A phenylalanine sits on a β-strand at the site of interest on the YcfA-like protein from Microvirga, the target of this nanobody design.

Target sequence: MSDAKLTQQSEALEHCGYQIRLIQSGSEWMAFVARPKQRPTLIMAPDREAVTAKAKEWIAAQLTSTNDR

Starting nanobody: EVQLVESGGGLVQPGGSLTLSCAASGFSVSDVLPAWYRQAPGKKRELVAGIDYDLNTKYMDSVKGRFTISRDNAKNSVYLQMNSLRAEDTAVYYCATYHITVTDYSLDYSELWGQGTLVTVSS

That phenylalanine is target F32. Numbering runs sequentially along each chain, not by an antibody scheme. All structures and binding effects here come from computation rather than experiment. Each variant is built on and compared with the template, the best design so far.

Q: What do D52→T in CDR2 and V102→Q in CDR3 do together? The starting nanobody cannot be placed reliably on the target, so the old residues have no assignable contacts.

A: This variant is predicted to bind worse and is dropped. Its placement is also uncertain, so no contacts explain the decline.

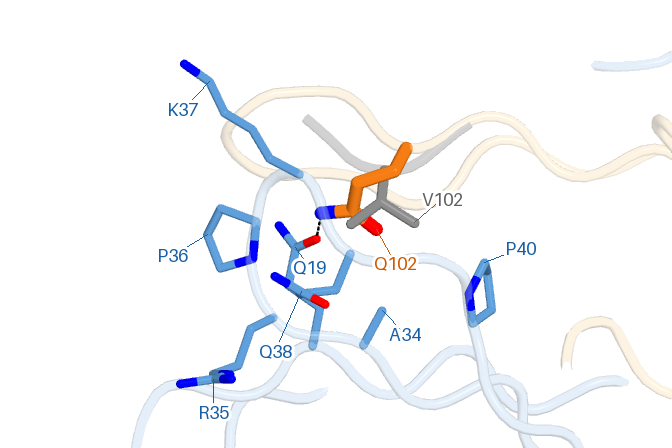
Binder V102→Q near target A34, P36, K37 and P40, with the old side chain gray, the new one orange and target residues blue. Dashes in these pictures mark polar contacts in a single prediction; a bond that most other predictions lack is treated as absent in the text.

Q: How does Y105→F fare? It removes a hydroxyl from a CDR3 tyrosine whose partners are likewise unknown.

A: Predicted binding stays about the same, still without a dependable binding mode. The starting design remains the template.

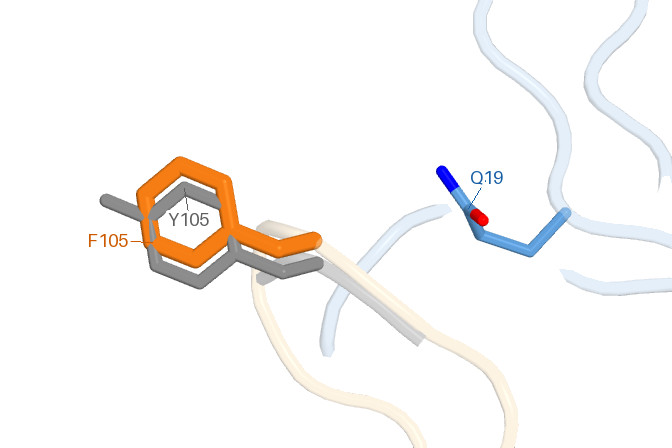
Binder Y105→F beside target Q19.

Q: What about K58→M, which swaps a CDR2 lysine, also without defined contacts, for an uncharged chain of similar length?

A: There is no appreciable change in predicted binding. With the complex still unsettled, this says little about the lysine's role, and K58 stays.

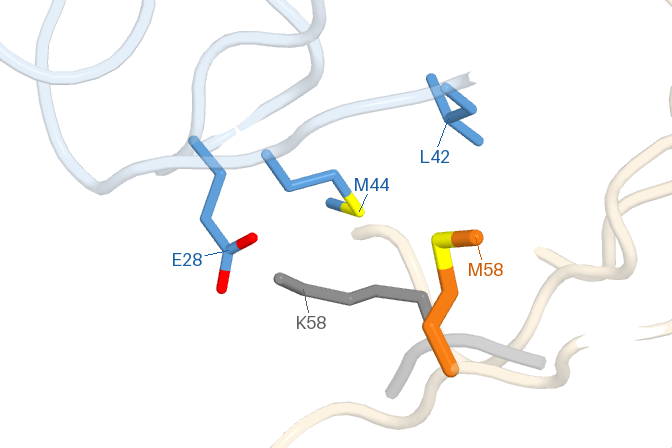
Binder K58→M with target E28, L42 and M44.

Q: What happens when Y53→F removes a hydroxyl in CDR2 and I100→V removes a carbon in CDR3? Neither old residue has contacts that can be trusted.

A: The variant is predicted to bind far more tightly and becomes the template. The nanobody now has a well-defined position, with its F53 against target R39 and P40, and its V100 against target F32 and P40. Slightly smaller, nonpolar side chains may fit better around that proline, but neither mutation can be credited alone.

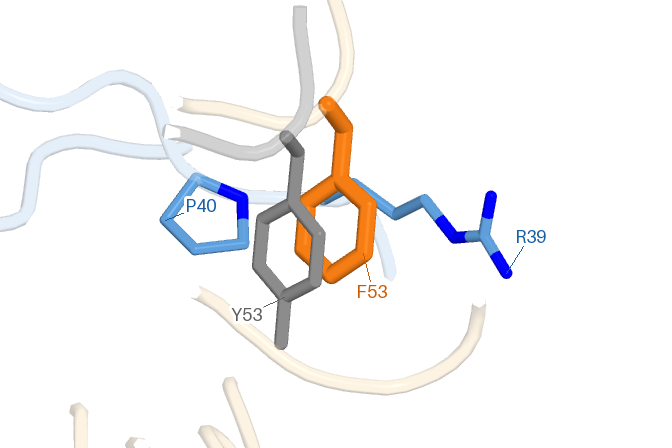
Binder Y53→F with target R39 and P40.

Q: Binder L107, in CDR3, lies against target Q19, R21, F32 and V33 and makes a backbone hydrogen bond to R21. What does L107→V do?

A: It is predicted to bind far more weakly, so L107 stays. The nanobody can no longer be placed reliably. Valine is one carbon shorter and probably cannot reach far enough to fill this patch.

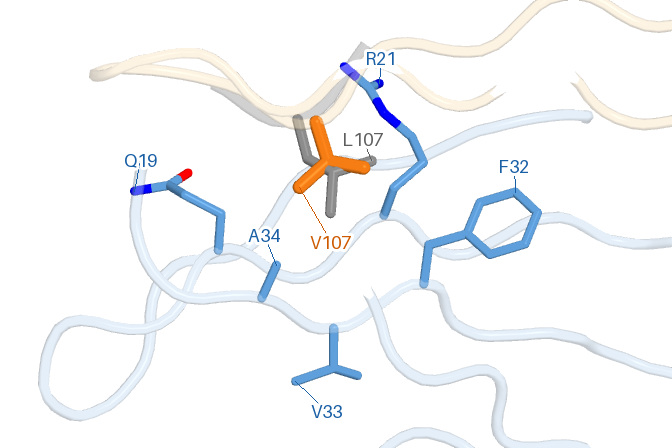
Binder L107→V among target Q19, R21, F32 and V33.

Q: In CDR1, binder L33 rests on target F32. What is the effect of L33→I?

A: This variant is predicted to bind better and is the new template. I33 touches target P40 as well as F32, although binder D52 loses its hydrogen bond and packing with target T41. Moving the branch closer to the backbone seems to give a better nonpolar fit at the same volume.

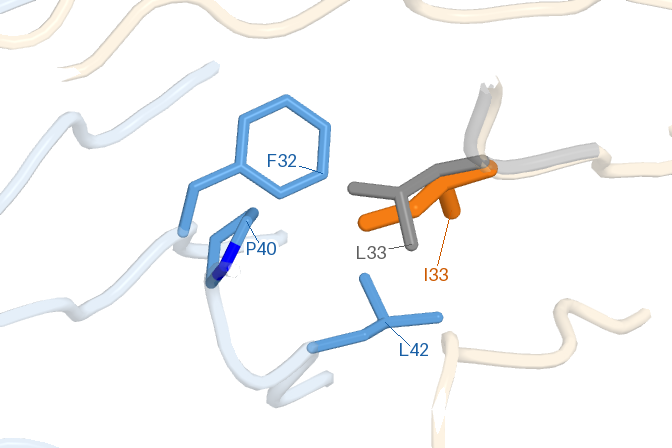
Binder L33→I with target F32, P40 and L42.

Q: Binder F53 leans on target R39 and P40. How does F53→R compare?

A: Predicted binding is weaker, and F53 is kept. The arginine touches the same pair and adds a backbone hydrogen bond to target R39, while binder D52 regains contact with target T41. A positive charge beside R39, along with the loss of a ring against proline, may outweigh these additions.

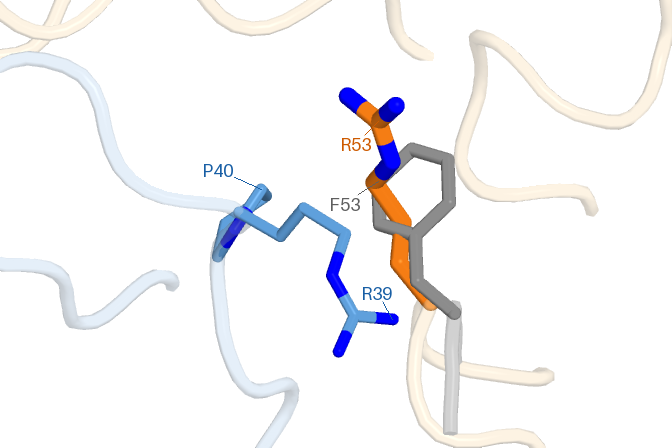
Binder F53→R beside target R39 and P40.

Q: What follows from L107→W, which puts a double ring where the leucine meets target Q19, R21, F32 and V33?

A: The variant is predicted to bind far worse and is discarded. W107 keeps only target R21 and F32, without the backbone hydrogen bond. Binder V102 also leaves target A34 and P36, and binder D104 loses its bond to target Q19. The bulk probably displaces CDR3, a cost that a new salt bridge from binder D31 to target R39 does not repay.

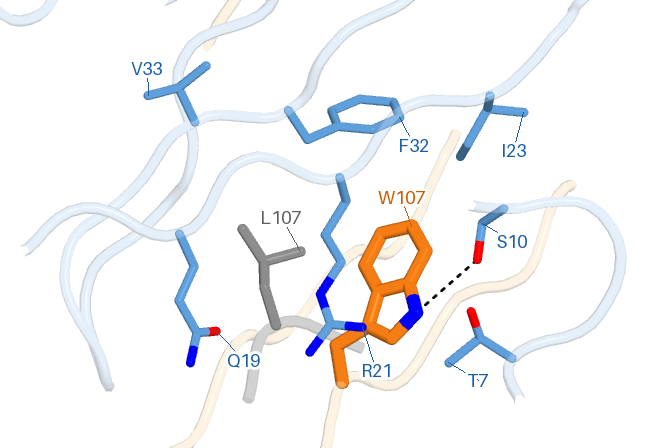
Binder L107→W with target Q19, R21, I23, F32 and V33.

Q: Binder Y59, in CDR2, only grazes target M44. What does Y59→V change?

A: Predicted binding is essentially level, so the template stands. V59 is just as marginal a contact, suggesting that the ring contributes little. Gains elsewhere, including binder D31 pairing with target R39 and binder M60 meeting target M44, bring no clear benefit.

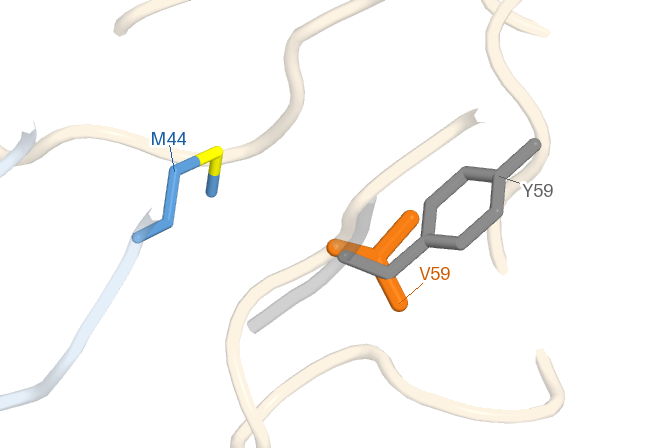
Binder Y59→V near target M44.

Q: How does L107→F fare, with a single ring replacing the leucine against target Q19, R21, F32 and V33?

A: Far weaker binding is predicted, and the leucine remains. F107 keeps the backbone bond to target R21 and trades target V33 for A34 and P40. Meanwhile, binder V100 loses target F32, binder V102 loses target A34, and hydrogen bonds shift elsewhere. The ring may be crowding its CDR3 neighbours off their own sites.

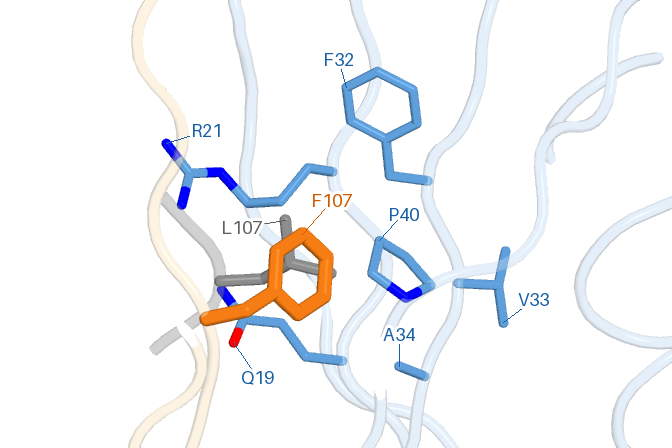
Binder L107→F among target Q19, R21, F32, A34 and P40.

Q: In CDR3, binder Y105 brushes target Q19, while binder Y109 lies across target S10, R21, I23 and F32. What do Y105→G and Y109→L do?

A: The pair is predicted to bind worse and is not kept. L109 no longer reaches target S10. Binder D108 loses its salt bridge to target R21, and backbone hydrogen bonds to target K37 and Q19 disappear. A smaller side chain at 109, a loop loosened by glycine, or both could be responsible.

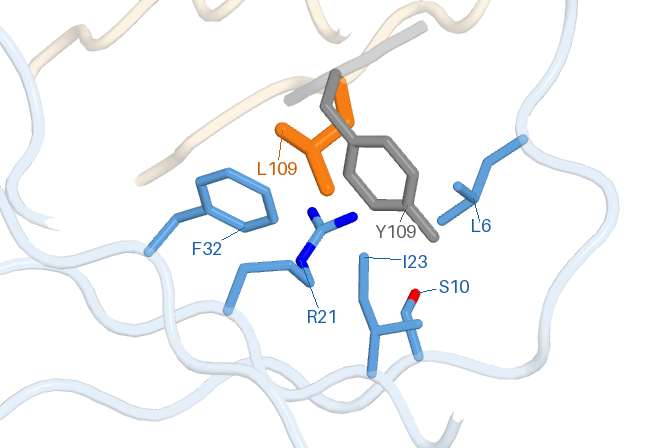
Binder Y109→L with target S10, R21, I23 and F32.

Q: Binder F53 contacts target R39 and P40, and binder D104, in CDR3, makes a backbone hydrogen bond to target Q19. What comes of F53→W with D104→Y?

A: This variant is predicted to bind more weakly, leaving the template unchanged. Both positions keep their contacts, and Y104 adds one with target P36, so the contacts do not explain the result.

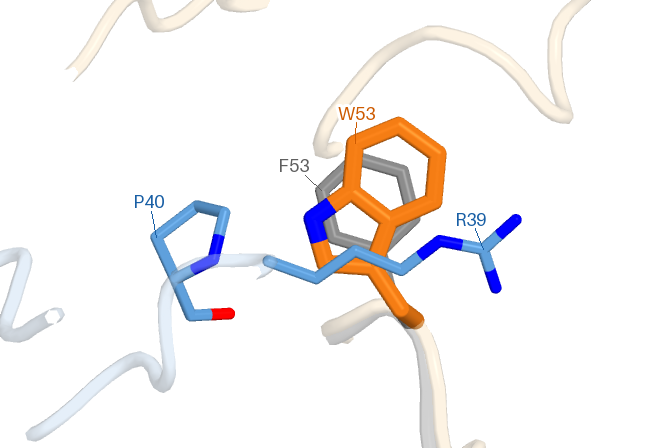
Binder F53→W beside target R39 and P40.

Q: What does L107→I do, moving the branch point of the side chain that meets target Q19, R21, F32 and V33?

A: It is predicted to bind more tightly and becomes the template. I107 keeps the same partners and the backbone bond to target R21. Binder V102 loses its backbone bond with target K37, but the framework gains: binder R45 bonds with target S27, binder L47 meets target E28, and binder M60 meets target M44. Isoleucine plausibly fills the same space while letting the nanobody settle more favorably.

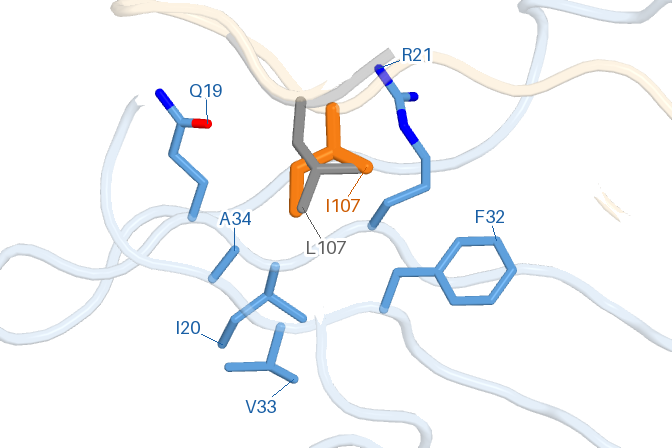
Binder L107→I among target Q19, R21, F32 and V33.

Q: Binder V100 sits against target F32 and P40, and binder V102 against target A34, P36, K37 and P40. How do V100→F and V102→F fare together?

A: The variant is predicted to bind worse, so both valines stay. F100 keeps the same partners, but F102 shifts to target K37, Q38, R39 and P40, and the framework loses backbone hydrogen bonds to target S27 and E28. One or both rings may be large enough to tilt the nanobody.

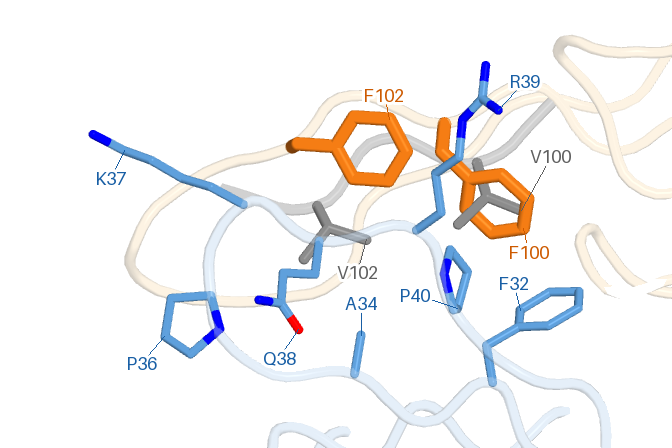
Binder V100→F and V102→F with target F32, A34 and the loop from P36 to P40.

Q: Binder E111, in CDR3, makes only glancing contact with target K5. What is the result of E111→V?

A: Binding is predicted to be much the same, and E111 is retained. V111 has no persistent partner, and binder V102 loses contact with target P40. The glutamate probably lies too far toward the edge for its charge to matter much.

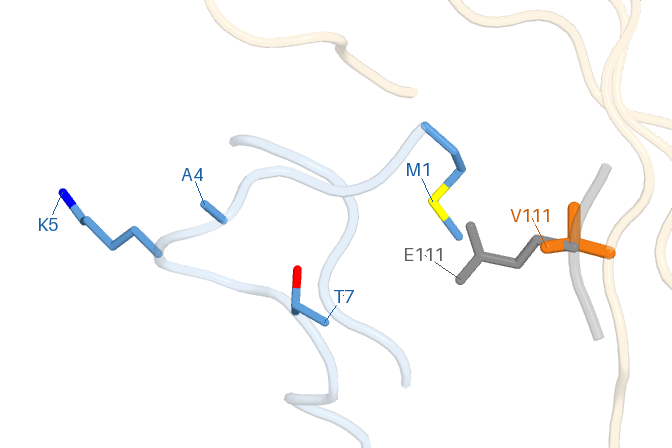
Binder E111→V near target A4, K5 and T7.

Q: Binder A35, in CDR1, has no lasting contact with the target, whereas binder Y109 spans target S10, R21, I23 and F32. What do A35→L and Y109→S do?

A: Together they are predicted to bind far worse, and neither is carried forward. L35 reaches target M30, but S109 merely skims target I23 and F32, and framework contacts with target E28 and M44 are lost. Removing the broad tyrosine ring is a likely cause, though crowding by the new leucine could also contribute.

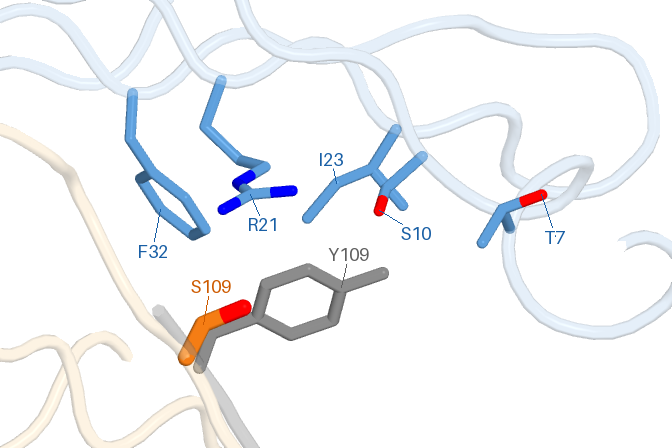
Binder Y109→S with target S10, R21, I23 and F32.

The best design overall carries L33→I, Y53→F, I100→V and L107→I. It is predicted to bind far better than the start, with a confidently modelled interface.

Final sequence: EVQLVESGGGLVQPGGSLTLSCAASGFSVSDVIPAWYRQAPGKKRELVAGIDFDLNTKYMDSVKGRFTISRDNAKNSVYLQMNSLRAEDTAVYYCATYHVTVTDYSIDYSELWGQGTLVTVSS

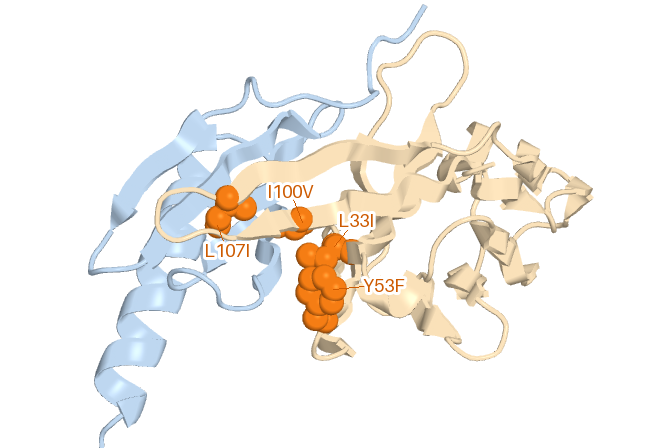
The whole final complex, with the target pale blue, the binder pale orange and side chains that differ from the start as orange spheres.

For this target, the predictions favor closely fitted nonpolar side chains around its F32 and P40. Binder I33, Y98, V100, I107 and Y109 surround the phenylalanine, while binder F53, V100 and V102 cover the proline. Binder position 107 has the clearest need: an aliphatic side chain of leucine's size, with valine apparently too short and aromatic rings too bulky. Isoleucine is preferred to leucine there and at 33, and phenylalanine to arginine at 53. Valines at 100 and 102 and tyrosine at 109 also look favorable, although that evidence comes only from paired mutations.

Polar contacts border this modelled core. Binder D108 and D104 form salt bridges with target R21 and K37 respectively, and CDR3 makes backbone hydrogen bonds with target Q19, R21 and K37. Binder D52 and K58 bond to target T41 and L42. The framework takes part too, with its L47 and M60 against target E28 and M44.

The predictions favor keeping this network intact and avoiding a positive charge at binder 53, a change of size at 107, and probably added bulk at 100 and 102 or a smaller residue at 109. An added contact is expected to help only if the rest of the interface still fits.